Q: How can a nanobody hold a surface where acidic side chains lie among greasy ones, spread over helices, strands and loops? The target is excinuclease ABC subunit C from Roseivirga, possibly just one domain of it.

Target sequence: MAYGGSVYILTNKNKTTLYTGVTSDLGARLRQHRNKAFPNSFTARYNLTVLVYMEHFSSIEEAIQREKAIKAKTRANKEKLIDSVNPNWDDLANEVLNW

Starting nanobody: QVQLVESGGGLVQPGGSLRLSCAASGSDFIVLSSGWYRQAPGKQRELVAHITGGGSTNYADSVKGRFTISRDNAKNTVYLQMNSLKPEDTAVYYCNERVLKREPSSSRWVLAPPSWGQGTQVTVSS

A model of the two together, with the target as the first chain:
């Protein structure tokens, strides 16, 4: 596990809604989503549990700036970003839970 | 940048064993997961075994109990121990890894497209 921060994109199983987030501990954040620790959150209400994209930075401040940049992208540009590294939109969550 | 090399294939009699190796080389990468896949002539490539960086494994039903995937992190090498081989296991076996790569001159780590090796032939025949 590396210090710093991660920016990530979640979707639902039907791939109709995208959510961009940032966290200092991606494994812990993903466990929270699975357990619906925040049941009134956007991600819980729309069942956004599929991790389709991530980047990691050595500082949380860099991750926060990147998160803002990704949030500002159009849906089409977010899809291009995902497709460039995860063209099948595989769920990456289990690969990072113990990371 | 990350290069994968499979080895350990060959010709073996039914009931025999082989151990495949997939060595990863390169700099500034973190392995998130590794997998072994196989493709017989005229068939689609299929997953055989998968292991995450945390050690969780998953196997195709056709190989459960006979094949074991493992990883040696010190050597950046993933293995497939294949026991009780059957003629139906004849195929080219490929390894694949999902990695984060550090961009040059940067603190940013990004997903790379999945990396594949060139494959190693396994033939089970009497």
């Amino acid at each position: 596990m590396a210090y710093g921060g991660s920016v990530y994109i979640l979707t639902n199983k039907n791939k109709t809604t995208l959510y961009t987030g940032v966290t200092s501990d991606l494994g812990a954040r993903l466990r929270q989503h699975r357990n619906k620790a925040f049941p009134n959150s956007f991600t819980a209400r729309y069942n956004l549990t599929v991790l389709v994209y991530m980047e990691h930075f050595s500082s949380i401040e860099e991750a926060i700036q990147r998160e803002k940049a990704i949030k500002a992208k159009t849906r089409a540009n977010k899809e291009k970003l995902i497709d460039s590294v995860n063209p099948n939109w595989d769920d990456l969550a289990n690969e990072v839970l113990n990371w | 940048q990350v290069q994968l090399v499979e080895s350990g294939g060959g010709l073996v009699q039914p009931g025999g064993s082989l151990r495949l190796s997939c060595a990863a080389s390169g700099s500034d990468f973190i392995v998130l997961s590794s997998g072994w896949y196989r493709q017989a002539p005229g068939k689609q490539r299929e997953l055989v075994a998968h292991i995450t960086g945390g050690g969780s494994t998953n196997y195709a039903d056709s190989v459960k109990g006979r094949f074991t995937i493992s990883r040696d992190n010190a050597k950046n090498t993933v293995y497939l121990q294949m026991n009780s081989l059957k003629p139906e296991d004849t195929a080219v076996y490929y390894c694949n890894e999902r990695v984060l790569k550090r961009e040059p001159s940067s603190s940013r780590w990004v997903l790379a497209p999945p990396s594949w090796g060139q494959g190693t032939q396994v033939t089970v025949s009497s």

A: Burying greasy surface is generally favorable, but a charged group that loses its water needs a polar partner, so a binder has to balance the two. All structures here, and all verdicts on whether binding rises, falls or holds, are computed rather than measured. Numbering is sequential along each chain, with no antibody scheme. Each candidate is compared with its parent, the best design up to that point.

Q: Should Leu100Ser, in the binder's CDR3 loop, be considered a gain-of-binding swap?

A: No, it is predicted to lose binding. Leu100 rests against the target's Met54 and Trp99, and with serine there the complex cannot be modelled reliably. A small polar side chain probably leaves that hydrophobic patch uncovered.

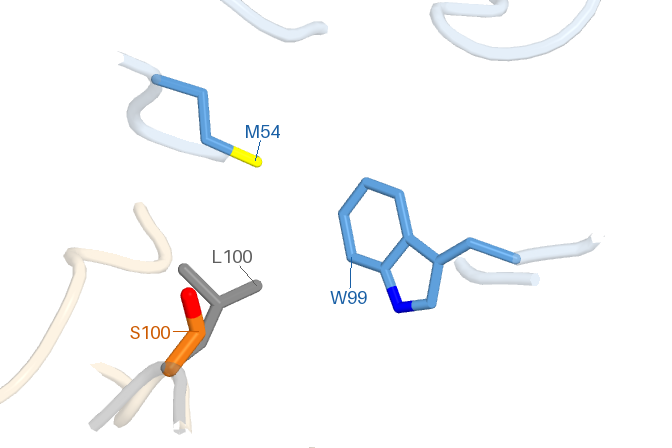
Leu100Ser laid onto the parent's pose near target Met54 and Trp99, with the old side chain gray, the new one orange and target residues blue. Here and below, any dashes link polar atoms that lie close in one sampled model; the text follows the consensus of the predictions, so the two can differ.

Q: Does Arg98Pro, also in CDR3, retain, exceed or fall short of the parent's binding?

A: It falls far short in the prediction. Arg98 forms salt bridges with the target's Asp90 and Glu95 and lies against its Leu92. The candidate has no dependable pose, but proline lacks both the charge and the reach for that job, and may also distort the backbone.

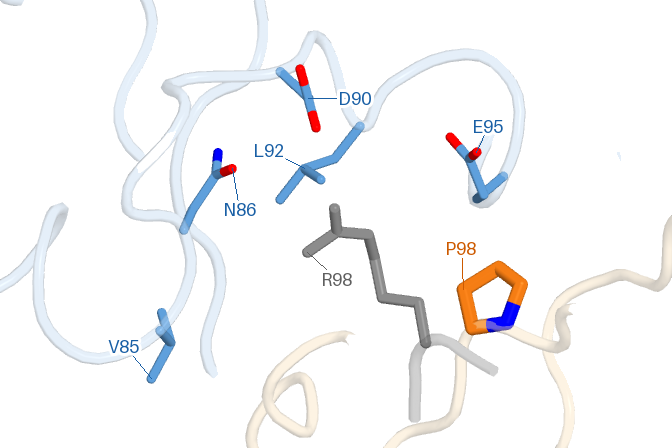
Arg98Pro with target Val85, Asn86, Asp90, Leu92 and Glu95.

Q: Is binding preserved with Ser107Ala in CDR3?

A: No, predicted binding is reduced. Ser107 hydrogen-bonds to the target's Ser58 and Glu62, while the alanine candidate cannot be placed with confidence. The swap removes only a hydroxyl, which suggests that this group helps secure the loop.

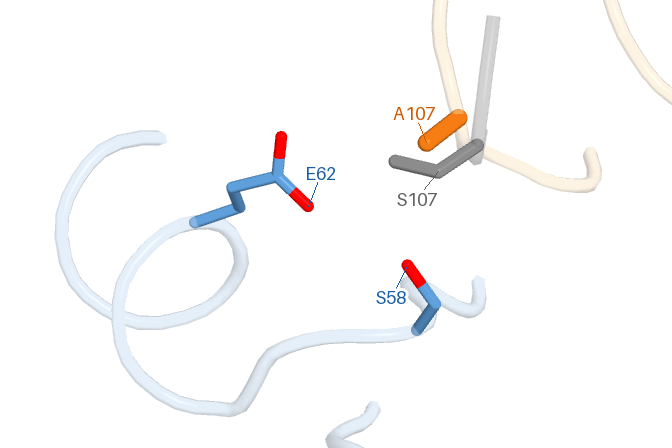
Ser107Ala with target Ser58 and Glu62.

Q: Do Ser33Tyr in CDR1, Gly54Gln in CDR2, and Arg98Gln and Leu111Arg in CDR3 together make a gain-of-binding candidate?

A: No, the computed loss is large. In the parent, Ser33 hydrogen-bonds to target Glu95, Gly54 grazes target Asn98, and Leu111 nestles among target Tyr53, Met54, Val85 and Leu92. No trustworthy pose emerges. Removing the charge of Arg98 and pushing a charge into the greasy surroundings of Leu111 could both hurt, but their effects cannot be separated.

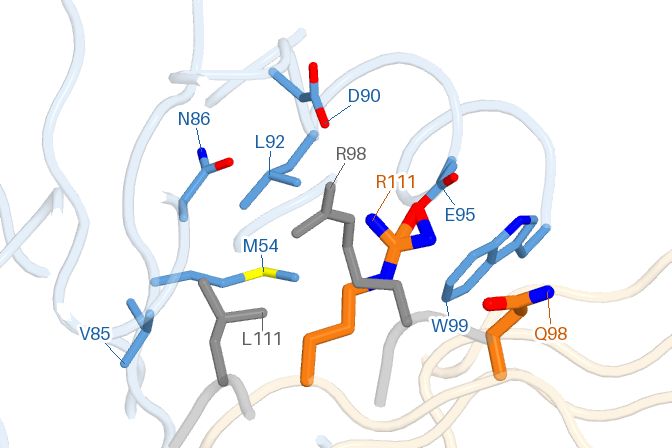
Leu111Arg and Arg98Gln with target Met54, Val85, Asp90, Leu92, Glu95 and nearby residues.

Q: How does Ala112Gln, in CDR3, compare with the parent?

A: It exceeds it in predicted binding and becomes the new parent. Glutamine only brushes the target's Val85, just as alanine does. Nearby, the binder's Pro113 comes to rest on Val85, while Val110 loses contact with target Glu55 and Leu111 with target Met54. The loop may be settling differently, but these contacts do not clearly explain the gain.

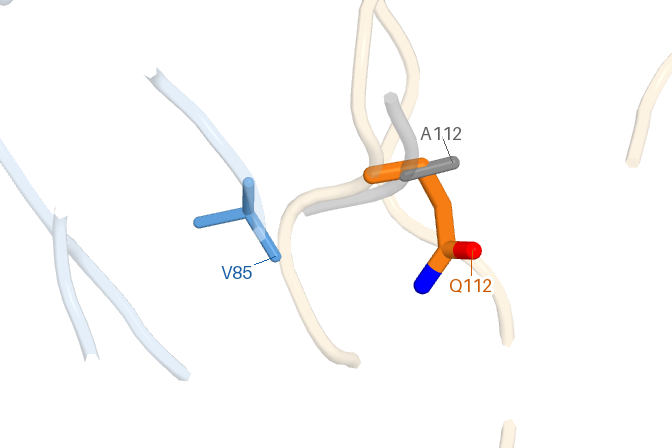
Ala112Gln with target Val85.

Q: Is binding preserved when CDR3 takes Ser107Leu, Leu111Trp, Gln112Trp and Pro114His?

A: No, it is predicted to drop sharply, and the pose becomes uncertain. Leucine cannot supply the side-chain hydrogen bonds that Ser107 makes to target Ser58 and Glu62, and tryptophan may be too big for the place Leu111 fills against target Val85 and Leu92. The parent's Gln112 and Pro114 only skim Val85. No single swap can be assigned the loss.

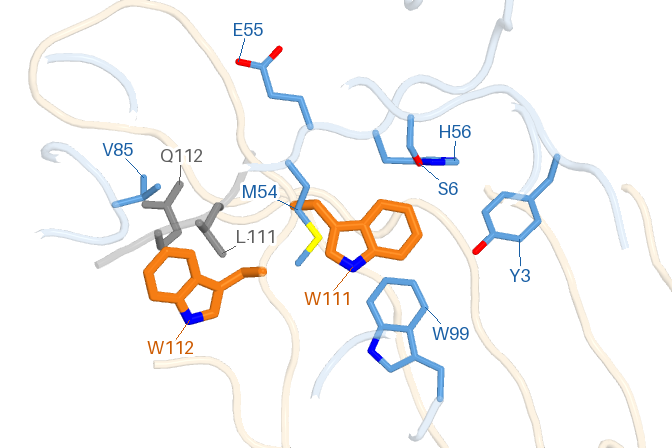
Leu111Trp and Gln112Trp with target Met54, Glu55, His56, Val85, Trp99 and nearby residues.

Q: Should Leu32Phe and Ser33Thr in CDR1, with Leu100Tyr and Gln112His in CDR3, count as a gain?

A: No, the candidate loses heavily in the prediction and has no reliable placement. The parent's Leu32 and Leu100 both touch target Trp99, so aromatic rings at both positions might crowd it. Threonine adds a branch where Ser33 meets target Glu95, and histidine replaces a glutamine that hardly meets the target. Crowding is plausible, though nothing here isolates it.

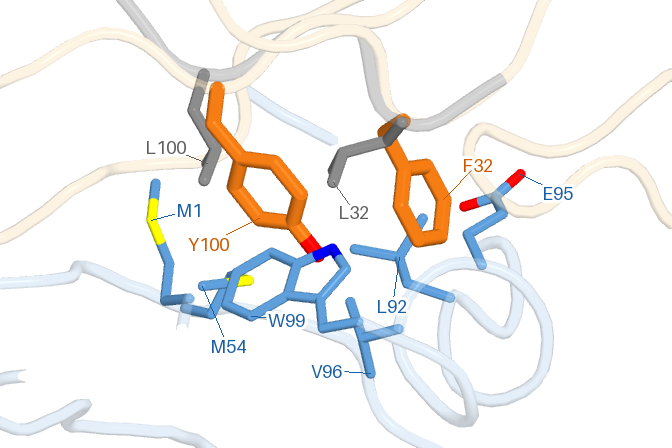
Leu32Phe and Leu100Tyr laid onto the parent's pose, with target Met54, Leu92, Glu95, Val96, Trp99 and Met1.

Q: With Ile30Thr in CDR1 and Arg98Lys, Trp109Phe and Pro113Gly in CDR3, does binding match, exceed or fall short of the parent's?

A: It is computed to fall far short, with no convincing pose. The parent's Ile30 touches target Met1, Trp109 touches target Met1 and His56, and Pro113 touches target Val85; each is replaced by something smaller. Lysine keeps the charge that Arg98 offers target Asp90, but lacks its broad hydrogen-bonding head. The loss could come from any of these.

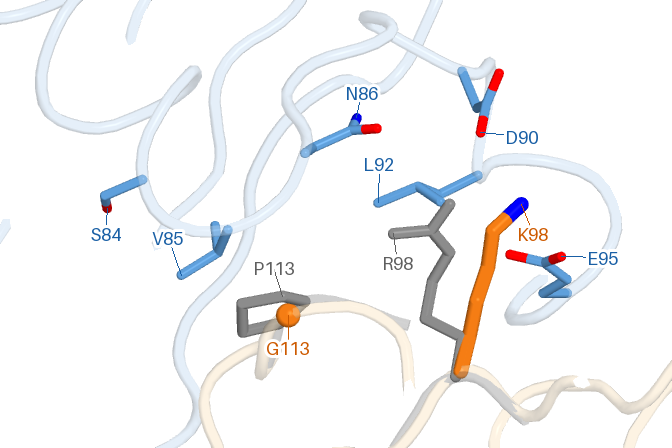
Arg98Lys and Pro113Gly laid onto the parent's pose, with target Ser84, Val85, Asn86, Asp90, Leu92 and Glu95.

Q: Is binding preserved with Trp109His alone, in CDR3?

A: Preserved and improved, according to the prediction, so this becomes the parent. Histidine gives up tryptophan's contact with target Met1 but still lies against target His56 and keeps the main-chain hydrogen bond to it. The binder's Ile30 now reaches target Trp99, Val110 regains target Glu55, and Ser107 bonds to the backbone of target Ser58 through its side chain instead of its main chain. The smaller ring may let the loop sit more comfortably along the target's strand.

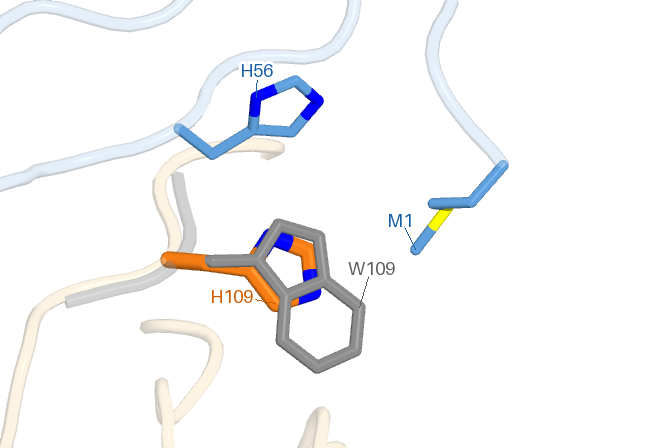
Trp109His with target Met1 and His56.

Q: Is Gly53Ser in CDR2, joined by Glu103Val, Pro113Arg and Pro114Glu in CDR3, a gain-of-binding combination?

A: Yes, it gains predicted binding, and the whole set is carried forward. Ser53 hydrogen-bonds to the backbone of target Glu95, where glycine has no lasting contact. Proline at 113 touches only target Val85, whereas arginine lies along Ser84, Val85 and Pro87 and hydrogen-bonds to the backbone of Asp83 and Ser84. Exposed carbonyls at a helix end generally suit arginine well.

The binder's Leu32 also gains target Val96, and Arg98 recovers its salt bridge to Glu95. Position 103 stays clear of the target, and Glu114 brings a negative charge near target Asp90, so the swaps need not all be helping.

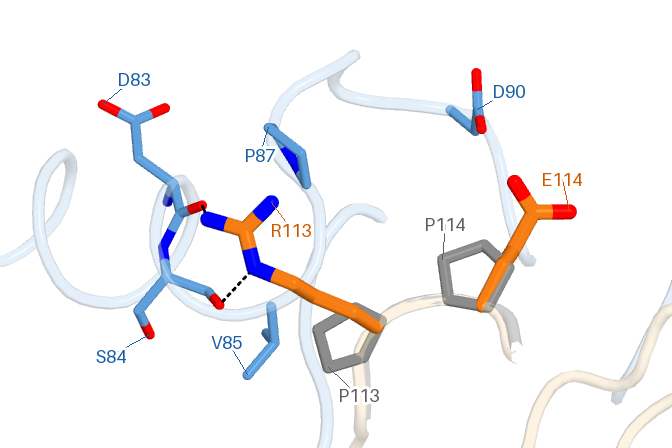
Pro113Arg and Pro114Glu with target Asp83, Ser84, Val85, Pro87 and Asp90.

Q: Where do Gly54Ser and Ser56Arg in CDR2, plus Ser107Thr and His109Tyr in CDR3, stand against this parent?

A: They fall far short in computed binding. Binder positions 54 and 56 only graze target Asn98 before and after, and Tyr109 meets target His56 much as histidine does. Thr107 keeps the hydrogen bond to target Glu62 but bonds to target Ser58 only through the main chain, and Leu111 slips off target Tyr53. These modest shifts do not readily account for so large a loss.

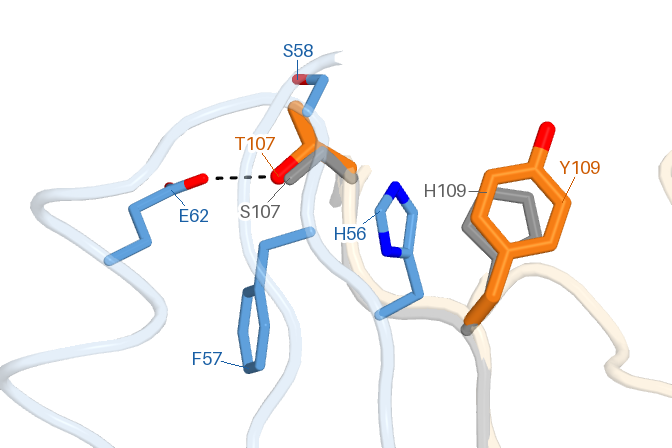
Ser107Thr and His109Tyr with target His56, Phe57, Ser58 and Glu62.

Q: Does binding survive Ser33Gln in CDR1?

A: It is predicted to be reduced. Glutamine still touches target Glu95 but loses serine's hydrogen bond to it, and the binder's His109 no longer rests against target His56. The longer side chain probably cannot put its polar group where the short one does.

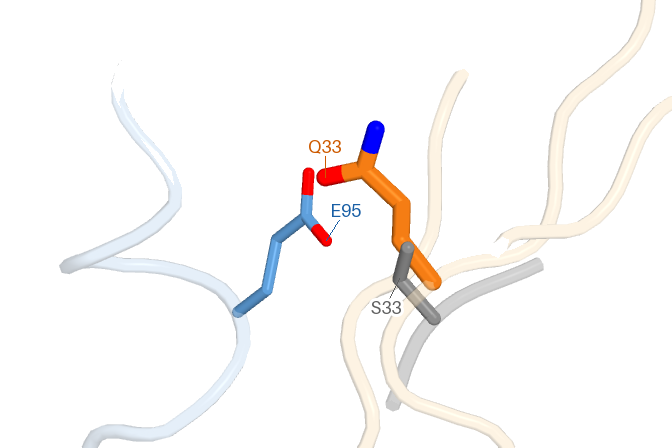
Ser33Gln with target Glu95.

Q: Should Val99Thr, in the binder's CDR3, be considered a gain?

A: No, predicted binding is neutral, and the parent stays. Neither side chain makes a persistent contact with the target, and their similar branched shapes probably leave the loop undisturbed.

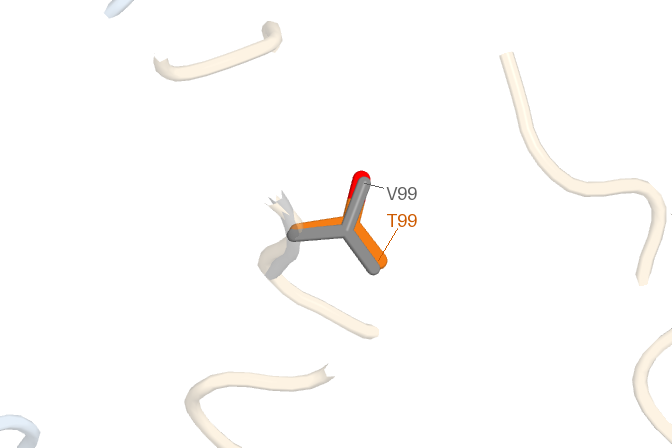
Val99Thr, with no target residue near enough to draw.

Q: Does Leu111Phe, in CDR3, retain, exceed or fall short of the parent's binding?

A: It falls far short in the calculation. Leu111 fits against target Tyr53, Val85 and Leu92, and its main chain hydrogen-bonds with that of target Met54. With phenylalanine, the pose is no longer dependable. Both side chains are hydrophobic, so the likely trouble is a larger, rigid ring in a snug space.

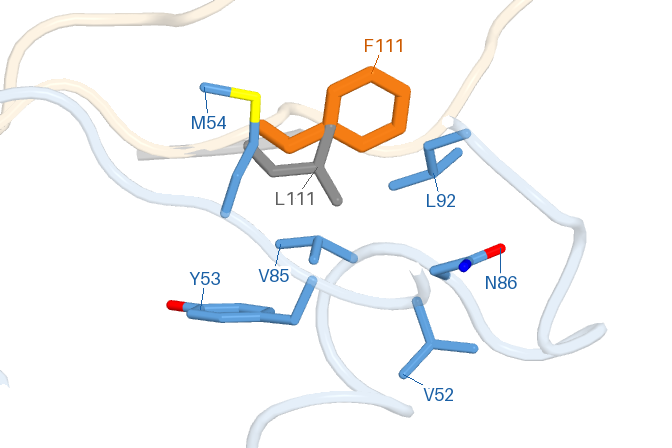
Leu111Phe with target Val52, Tyr53, Met54, Val85, Asn86 and Leu92.

Q: Is binding preserved with Ser106Thr in CDR3?

A: Yes, it is essentially preserved in the prediction, and the parent is kept. Neither residue engages the target consistently, so the extra methyl group seems to have little to gain or disrupt.

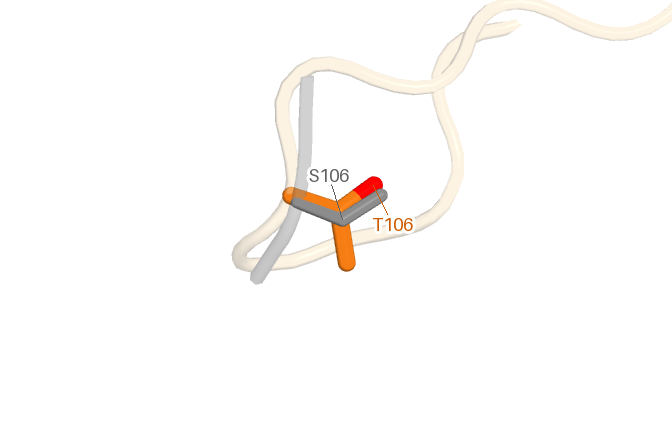
Ser106Thr, with no target residue near enough to draw.

Q: Is Arg98Phe, in CDR3, a gain-of-binding swap?

A: No, a large loss is predicted. Phenylalanine touches target Leu92 and Glu95, but the salt bridges to Asp90 and Glu95 are gone. The binder's Leu111 also loses target Tyr53 and its main-chain bond to Met54, and Arg113 loses its bond to target Asp83. New hydrogen bonds from binder His50 to target Glu95 and binder Ser56 to target Asn98 do not compensate. Together with the proline result, this suggests that the acids need a positive partner here.

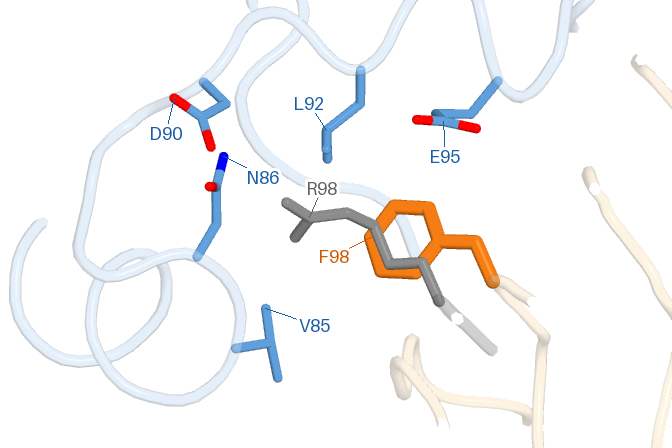
Arg98Phe with target Val85, Asn86, Asp90, Leu92 and Glu95.

Q: How does Arg113Ile, in CDR3, measure up to the parent?

A: It falls short in predicted binding. Of arginine's contacts, isoleucine keeps only target Pro87, losing the backbone hydrogen bonds to Asp83 and Ser84 and the packing against Ser84 and Val85. The binder's Leu111 also loses its main-chain bond to target Met54. This single swap supports the idea that arginine's reach and polar tip contribute to the earlier combined gain.

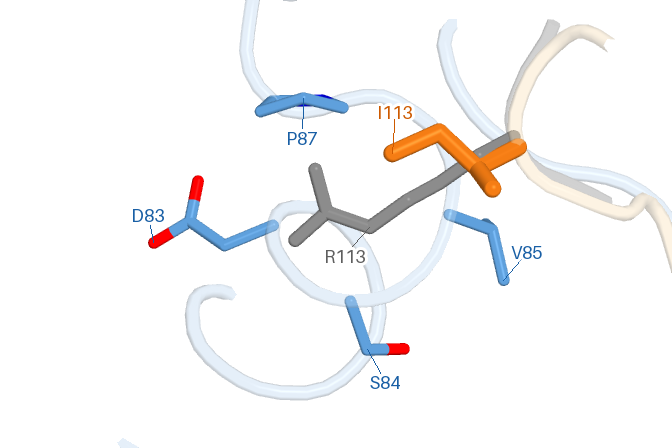
Arg113Ile with target Asp83, Ser84, Val85 and Pro87.

Q: Is binding preserved with Leu100Ile in CDR3?

A: No, it is computed to be reduced. Isoleucine still touches target Met54 and Trp99, but the binder's Ile30 loses Trp99 and His109 loses its packing against target His56. Branching closer to the backbone may nudge those neighbors away. Taken with the serine result, this points to a need for leucine's shape as well as its greasiness.

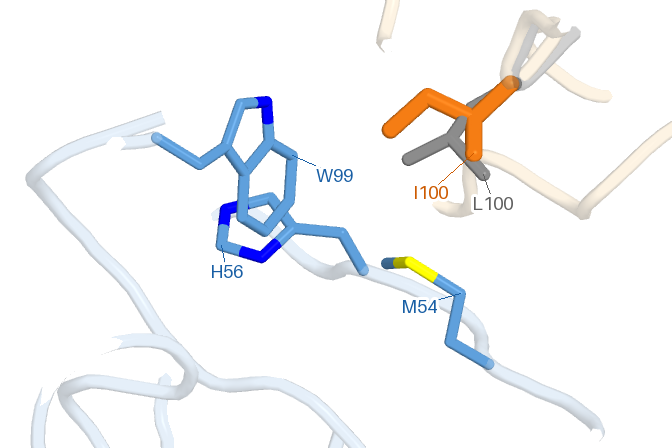
Leu100Ile with target Met54, His56 and Trp99.

Q: Do Ile30Pro in CDR1 and Arg98Lys, Leu100Glu and Gln112Arg in CDR3 add up to a gain?

A: No, predicted binding falls steeply and the pose cannot be trusted. Glutamate would put a charge where Leu100 covers target Met54 and Trp99, proline replaces the Ile30 that also touches Trp99, and lysine may not span target Asp90 and Glu95 as Arg98 does. Gln112 has only a glancing contact with target Val85 to lose. The individual effects remain unresolved.

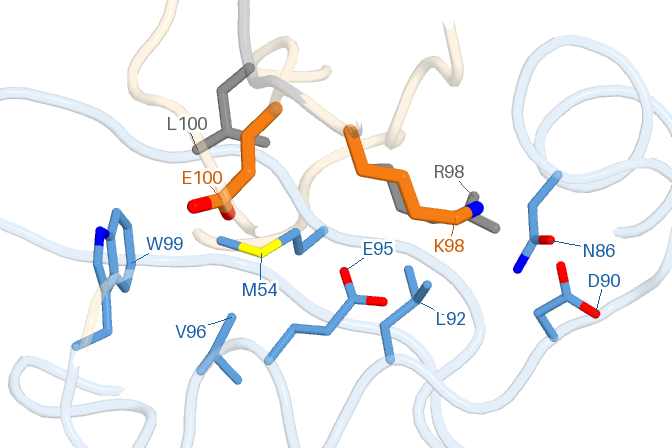
Arg98Lys and Leu100Glu laid onto the parent's pose, with target Met54, Asp90, Leu92, Glu95, Trp99 and nearby residues.

Q: Which design comes out best overall?

A: The one carrying Gly53Ser, Glu103Val, Trp109His, Ala112Gln, Pro113Arg and Pro114Glu. Its predicted binding is far better than that of the start, and its interface is modelled with confidence.

Final sequence: QVQLVESGGGLVQPGGSLRLSCAASGSDFIVLSSGWYRQAPGKQRELVAHITSGGSTNYADSVKGRFTISRDNAKNTVYLQMNSLKPEDTAVYYCNERVLKRVPSSSRHVLQRESWGQGTQVTVSS

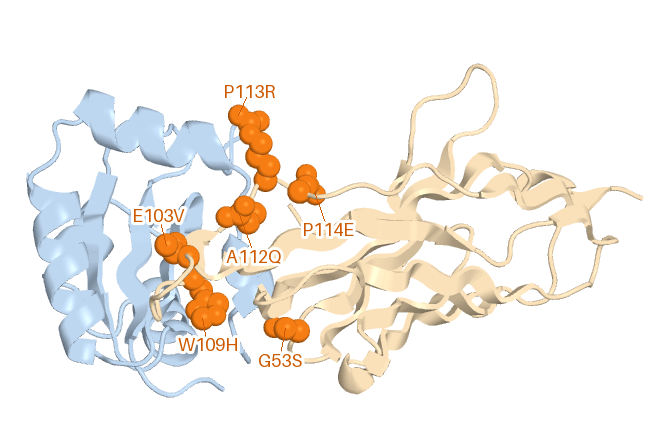
The whole final complex, with the target pale blue, the binder pale orange and side chains that differ from the start as orange spheres.

Q: What does this target want from a binder?

A: The predictions favor a CDR3 that runs along the target's strand, with main-chain hydrogen bonds from binder His109 to target His56 and from binder Leu111 to target Met54. Leucine is favored at 100, against target Met54 and Trp99, and at 111, against target Tyr53, Val85 and Leu92. Arginine is favored at 98, for target Asp90 and Glu95, and at 113, for the backbone of target Asp83 and Ser84. Small hydroxyl side chains suit 33, facing target Glu95, and 107, facing target Ser58 and Glu62. Histidine is preferred over tryptophan at 109, and glutamine over alanine at 112, the latter for unclear reasons.

The binder's Ser53 hydrogen bond and the salt bridge from its Arg108 to target Glu55 look useful, but neither is tested alone. Binder positions 99 and 106 tolerate threonine. The predictions argue against removing the charge at 98 or the hydroxyl at 107, lengthening the side chain at 33, putting a short greasy one at 113, or reshaping either leucine, even with another hydrophobic residue.